Antibody Fv design against a Streptomyces DUF6086 family protein

Target, a DUF6086 family protein from Streptomyces: MSCYVTIAGKDVWNPANQVGKIFVGQVELVSRILGVESGVEPIIEDECHIDAEKFSAFTSSLSSTVRRTNNFAFRELLQGVLEVCAVLVSRAGSTVSPPVDVPDGLARAMPGFE

Starting Fv, numbered sequentially along each chain: VH: EVQLVQSGPELKKPGASVKVSCKASGYSFTSYYMNWVRQAPGQGLEWMGWISTSSGKPTYADDFKGRFVFSLDTSVSTAYLQISSLKAEDTAVYYCERGIVDPNWGQGTLVTVSS VL: DIQVTQSPSSLSASVGDRVTITCITSTDDSIYVNWYQQKPGKVPKLLISGATSREPGVPSRFSGSGSGTDFTLTISSLQPEDVATYYCLQHSVDTPTFGQGTKVEIK

The structures and outcomes described here are computed predictions, and none has been verified by measurement.

1. The first mutant adds heavy-chain Y33L and light-chain I31T to the starting template, and its predicted binding is far weaker. In the template, heavy-chain Y33 in CDR-H1 lies against target G35 and E37 and shares a backbone hydrogen bond with that glycine. Light-chain I31 in CDR-L1 contacts target F74 and makes a backbone hydrogen bond to target T69. The mutant cannot be placed reliably on the target, so contacts cannot show which change is responsible. Neither is kept.

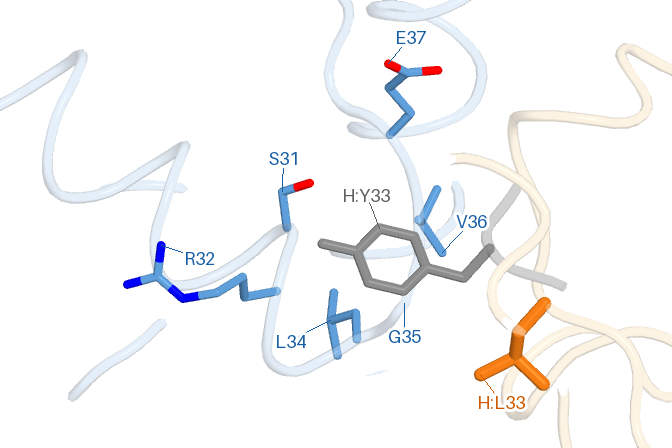
Heavy-chain Y33L beside target G35, V36 and E37, with the old side chain gray, the new one orange and target residues blue. In every panel, a dashed line is a polar contact in that particular model; some don't hold up in repeat predictions, and the text doesn't count them.

2. Against the target, the light-chain T52A mutant is predicted to perform on par with the template. Neither threonine nor alanine at this CDR-L2 position keeps a lasting contact with the target, which suggests that the hydroxyl is dispensable. Light-chain V33 gains a backbone hydrogen bond to target N70 without evident benefit, and the template stays.

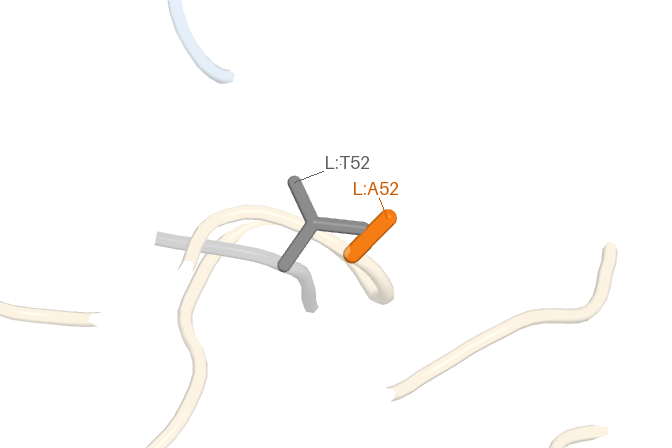
Light-chain T52A, with no target residue near enough to be drawn.

3. With heavy-chain W50Y and V101L, the mutant is expected to bind about as strongly as the template. Heavy-chain W50 in CDR-H2 covers target R32 and G35, whereas the smaller tyrosine only grazes the arginine. In CDR-H3, leucine settles against target T65, which valine hardly reaches, and light-chain I31 and H91 gain contact with target I33. The gains and losses may cancel, and neither change is retained.

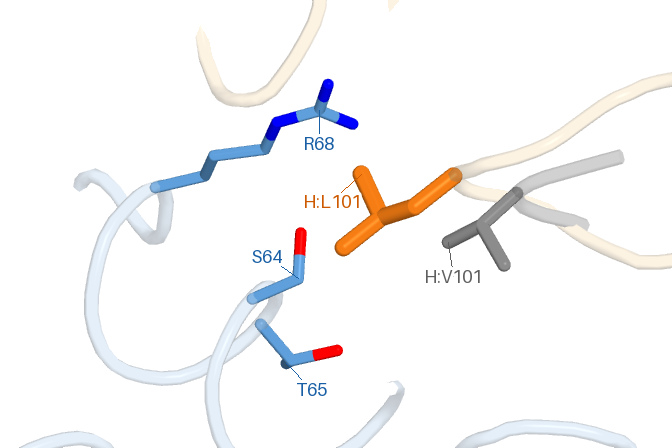
Heavy-chain V101L with target S64, T65 and R68.

4. The heavy-chain S31N mutant is classed as neutral for predicted affinity. This CDR-H1 position keeps its backbone hydrogen bond with target E37, and the longer asparagine reaches target K54. Meanwhile heavy-chain W50 loses contact with target G35, possibly offsetting the gain. The template is unchanged.

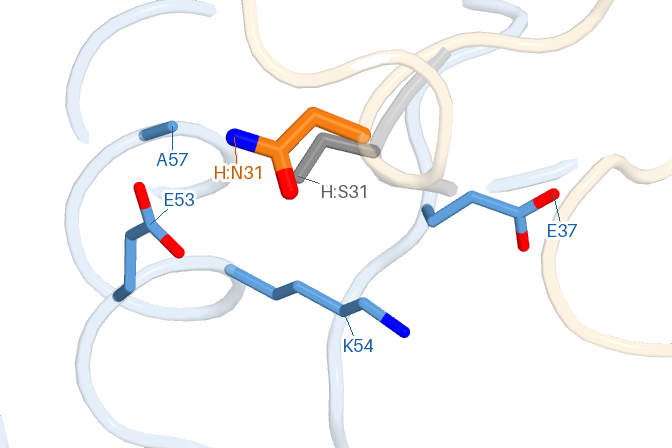
Heavy-chain S31N with target E37, E53, K54 and A57.

5. The next mutant combines heavy-chain I100V with light-chain I31V, and its modelled binding is level with the template's. Each change removes one carbon. In CDR-H3 this loosens the contact with target L34, while in CDR-L1 valine preserves both the packing against target F74 and the backbone hydrogen bond to target T69. Both sites seem to tolerate a smaller branched side chain, but neither change is carried forward.

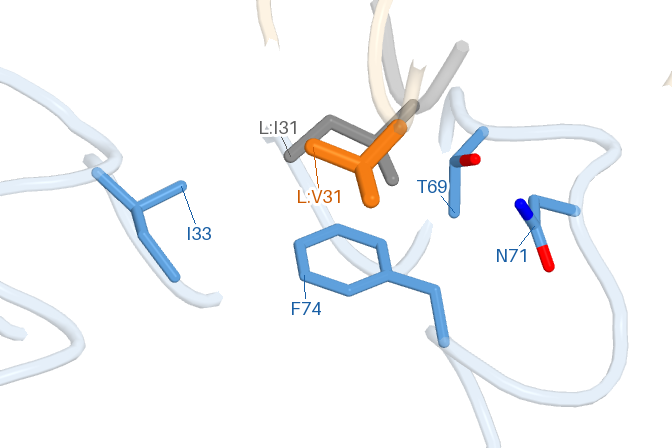
Light-chain I31V with target I33, T69, N71 and F74.

6. The mutant carrying heavy-chain Y33N and light-chain G50S is predicted to perform worse than the template. Asparagine removes the ring that lies over target G35 and E37, and serine adds a side chain where the CDR-L2 glycine skims target R68 and N70. Lost packing and crowding are both plausible, but there is no dependable bound structure to decide between them. Both changes are dropped.

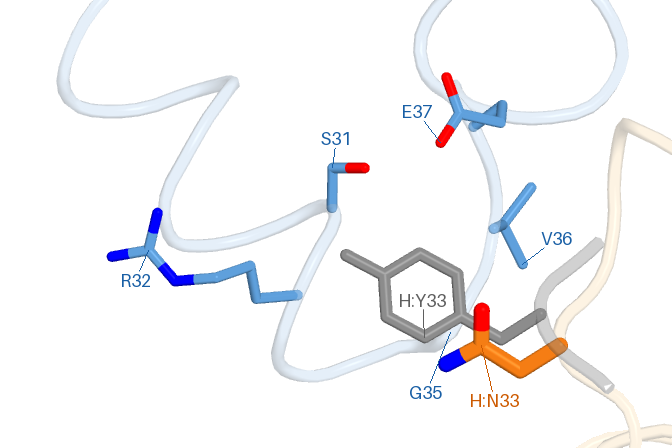
Heavy-chain Y33N with target R32, G35, V36 and E37.

7. With heavy-chain Y33F and light-chain T52A, the mutant is expected to bind more strongly than the template. Phenylalanine keeps the tyrosine's contacts with target G35 and E37 and adds target R32 and V36, while the alanine only brushes target N70. Light-chain I31 and H91 close in on target I33, and heavy-chain T30 gains a backbone hydrogen bond to target K54. Since light-chain T52A alone is neutral, the phenylalanine is the likelier cause, perhaps because the ring fits more closely without its hydroxyl. This mutant becomes the template.

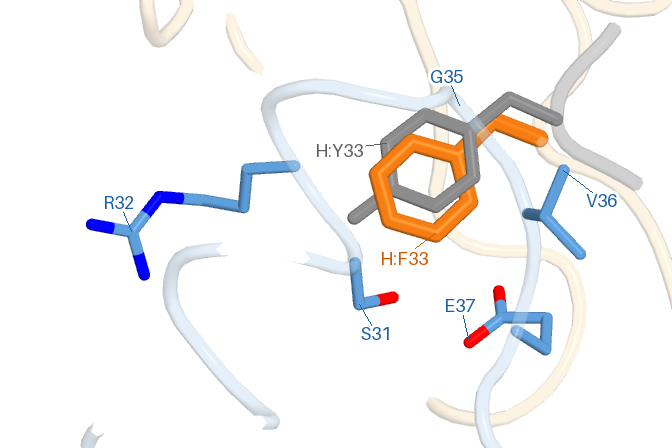
Heavy-chain Y33F with target R32, G35, V36 and E37.

8. The mutant with heavy-chain T30G and S54V is classed as strongly reducing predicted affinity. Glycine in CDR-H1 gives up the threonine's side-chain hydrogen bond to target K54, and valine in CDR-H2 gives up the serine's to target E37. The backbone hydrogen bonds survive at both sites, which suggests that one or both hydroxyls matter as partners for these charged residues. Neither change is kept.

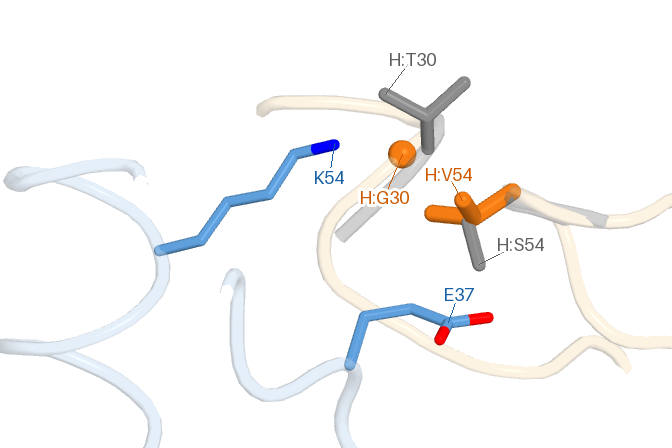
Heavy-chain S54V and T30G with target E37 and K54.

9. Heavy-chain S31N is assessed again on the current template, and this mutant's predicted binding is stronger. As before, asparagine keeps the backbone hydrogen bond with target E37 and adds packing against target K54. Light-chain Y32 now gains a hydrogen bond to target R68, while heavy-chain T30 loses its backbone bond to target K54. The local contacts match those of mutant 4, so the benefit appears to depend on the changes adopted since then. The asparagine joins the template.

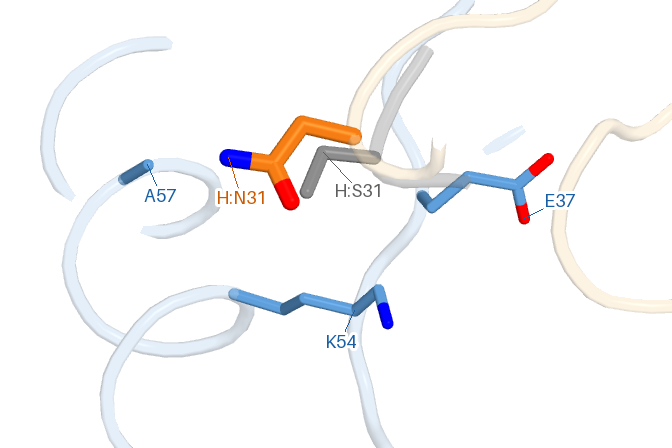
Heavy-chain S31N with target E37, K54 and A57.

10. Against the target, the heavy-chain D102E mutant is predicted to perform much like the template. The CDR-H3 aspartate has no persistent target contact here, whereas the longer glutamate forms a salt bridge with target R68. However, light-chain Y32 and S53 lose their contacts with that arginine, and light-chain H91 loses a hydrogen bond to the backbone of target R32. The arginine seems merely to exchange partners, and the template stays.

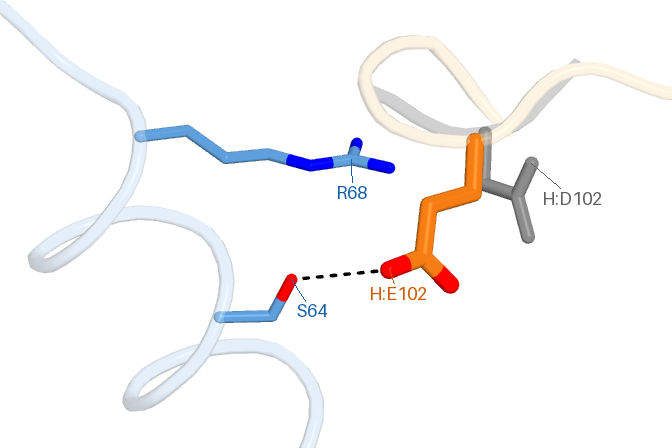
Heavy-chain D102E with target S64 and R68.

11. With heavy-chain V101L and light-chain Y32H, the mutant is expected to bind less strongly than the template. Leucine rests against target T65, where valine rests against target L34. In CDR-L1, histidine loses the tyrosine's hydrogen bond to target R68 and most of its contact with target T65. Light-chain V93 and D94 also let go of target R32. The leucine is tolerated in mutant 3, so the smaller ring is the more likely culprit, though it is not tested alone. Both changes are discarded.

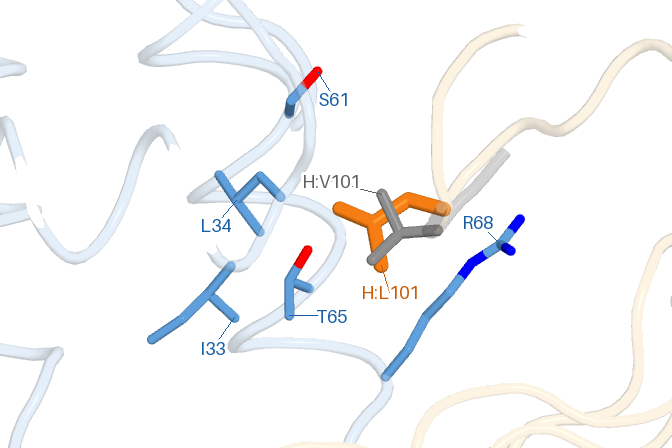
Heavy-chain V101L with target L34, S61, T65 and R68.

12. The mutant with heavy-chain W50E and I100L is classed as reducing predicted affinity. Glutamate makes no salt bridge with target R32 and only grazes it, so opposite charge appears a poor substitute for the tryptophan's broad face. Leucine loses the isoleucine's light contact with target L34. Heavy-chain F33 also parts from target V36, and light-chain Y32 and H91 lose hydrogen bonds to target R68 and R32, respectively. The two effects cannot be separated, and the template stays.

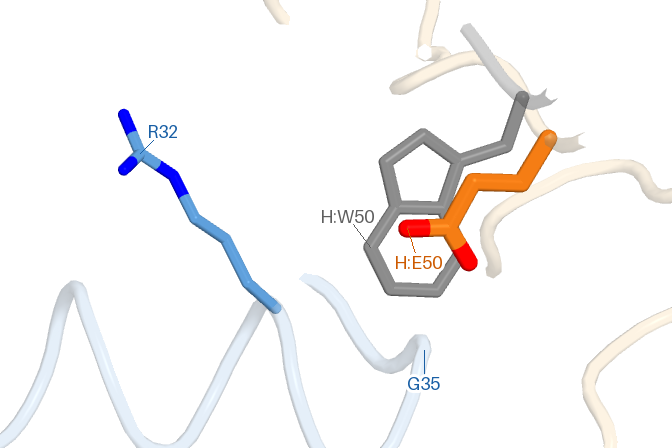
Heavy-chain W50E with target R32 and G35.

13. Heavy-chain I100Y is assessed alone, and the mutant's modelled binding is far weaker than the template's. Isoleucine lightly touches target L34, and the much larger tyrosine makes only glancing contact with target I33 and L34. Light-chain Y32 and H91 again lose their bonds to target R68 and R32, and light-chain V93 leaves target L29. The ring probably fits poorly and disturbs the seating of the light chain. Isoleucine is retained.

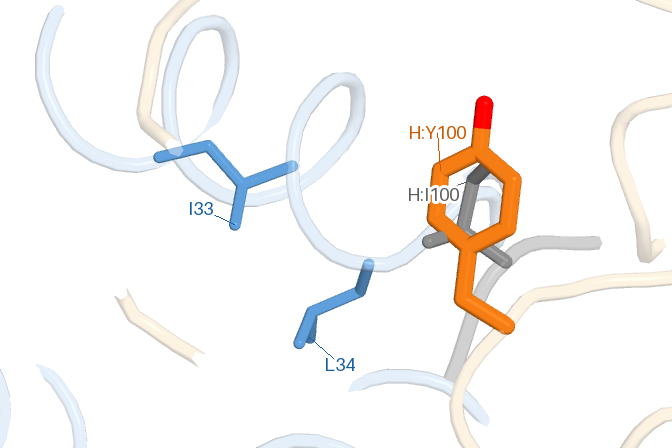
Heavy-chain I100Y with target I33 and L34.

14. Against the target, the light-chain S53E mutant is predicted to perform far worse than the template. Both serine and glutamate at this CDR-L2 position lie against target R68, and the new charge forms no salt bridge. Light-chain H91 and V93 lose contacts with target R32. An unpaired carboxylate may be costly to withdraw from water, but the contacts do not fully explain so large a drop. The change is rejected.

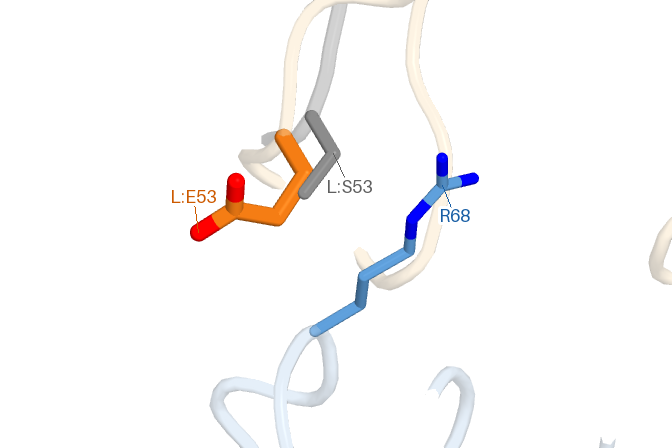
Light-chain S53E with target R68.

15. With heavy-chain D102E and light-chain Y32F, the mutant is expected to bind about as strongly as the template. Glutamate this time only brushes target R68. Phenylalanine keeps the packing against target T65 but cannot make the tyrosine's hydrogen bond to target R68, suggesting that the ring matters more than the hydroxyl. The bond from light-chain H91 to target R32 disappears too, so its loss alone is unlikely to explain the preceding declines. The template is unchanged.

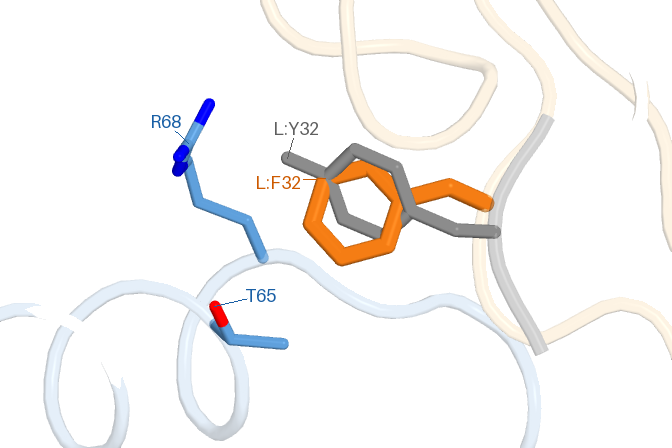
Light-chain Y32F with target T65 and R68.

16. The mutant with light-chain I31V and A51D is classed as lowering predicted affinity. Valine still contacts target I33 and F74 but loses the backbone hydrogen bond to target T69. In CDR-L2, alanine skims target N70, and aspartate skims target T69 and N70 without bonding to either. Light-chain Y32 and G66 lose hydrogen bonds to target R68 and N70, respectively, and heavy-chain F33 leaves target V36. Because the valine is tolerated in mutant 5, suspicion falls on the aspartate. Neither is kept.

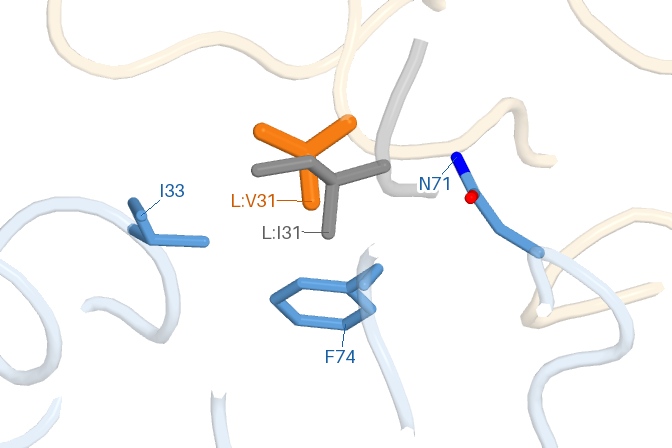
Light-chain I31V with target I33, N71 and F74.

17. This mutant pairs light-chain Y32W with light-chain D94E, and its predicted binding is stronger than the template's. Tryptophan trades the tyrosine's hydrogen bond for wider packing across target T65, R68 and T69. In CDR-L3, glutamate loses the aspartate's salt bridge with target R32. Heavy-chain N31 gains a hydrogen bond to target E53, while light-chain S30 and E55 lose polar links to target N71 and R68, respectively. The larger ring plausibly outweighs these losses, although neither change is isolated. Both enter the template.

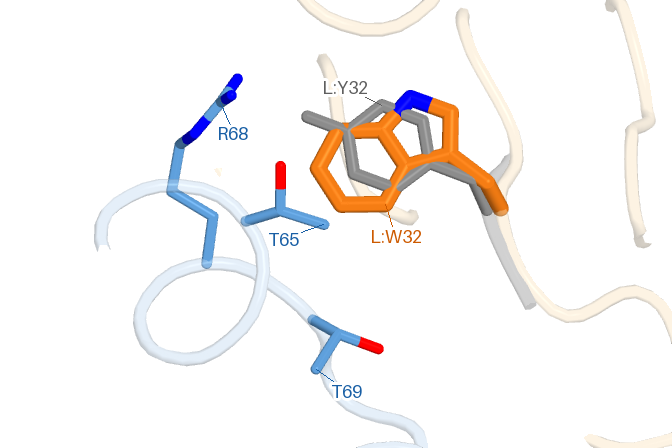
Light-chain Y32W with target T65, R68 and T69.

18. The mutant carrying heavy-chain S28F and S54D is predicted to perform worse than the template. Phenylalanine in CDR-H1 builds up a previously marginal contact with target E53. Aspartate gains a salt bridge with target K54, but replaces the serine's side-chain hydrogen bond to target E37 with a close approach of two negative charges. Heavy-chain V101 also loses a backbone hydrogen bond to target R68. Repulsion and the missing hydroxyl are likely causes, the latter consistent with mutant 8. The template stays.

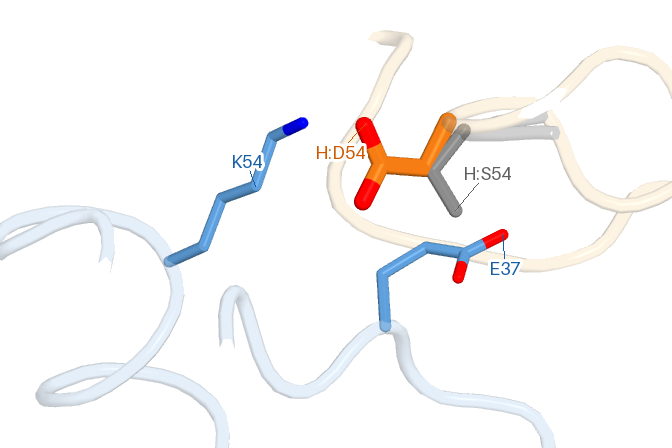
Heavy-chain S54D with target E37 and K54.

The best design overall is mutant 17, which carries heavy-chain S31N and Y33F with light-chain Y32W, T52A and D94E. Its predicted binding is far better than the starting design's, and its interface is modelled with confidence.

Final Fv: VH: EVQLVQSGPELKKPGASVKVSCKASGYSFTNYFMNWVRQAPGQGLEWMGWISTSSGKPTYADDFKGRFVFSLDTSVSTAYLQISSLKAEDTAVYYCERGIVDPNWGQGTLVTVSS VL: DIQVTQSPSSLSASVGDRVTITCITSTDDSIWVNWYQQKPGKVPKLLISGAASREPGVPSRFSGSGSGTDFTLTISSLQPEDVATYYCLQHSVETPTFGQGTKVEIK

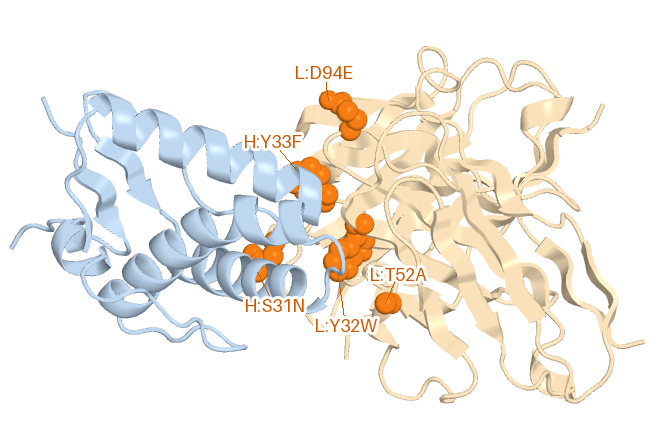
The whole final complex, with the target pale blue, the binder pale orange and side chains that differ from the start as orange spheres.

On the heavy chain, the predictions favor aromatic packing and small polar side chains around the target loop from G35 to E37. Heavy-chain F33 lies along this loop and bonds to its backbone, flanked by heavy-chain Y32 on target V36 and heavy-chain W50 on target R32. Heavy-chain S52, T53 and S54 surround target E37 with hydrogen bonds, while heavy-chain T30 and N31 engage target K54 and E53. Near target L34 and G35, compact branched residues suit heavy-chain positions 100 and 101, with isoleucine or valine preferred at the former.

On the light chain, the predictions favor a large aromatic residue at position 32, where tryptophan spans target T65, R68 and T69, and isoleucine or valine at position 31 against target F74. Light-chain H91 and V93 hold the target helix around L29 and I33. Target R68 is already served by light-chain S49 and S53 and heavy-chain V101 and D102 in the final design, and the glutamates tried near it bring no predicted gain.

The predictions argue most directly against tyrosine at heavy-chain position 100 and glutamate at light-chain position 53, each tested alone. Paired changes also caution against losing the ring at heavy-chain position 33, removing the hydroxyls at heavy-chain positions 30 and 54, putting histidine at light-chain position 32, or placing acids at heavy-chain positions 50 and 54 or light-chain position 51. Although the target presents R32, K54 and R68, the predictions favor well-fitted rings and neutral hydrogen-bonding groups over added negative charge.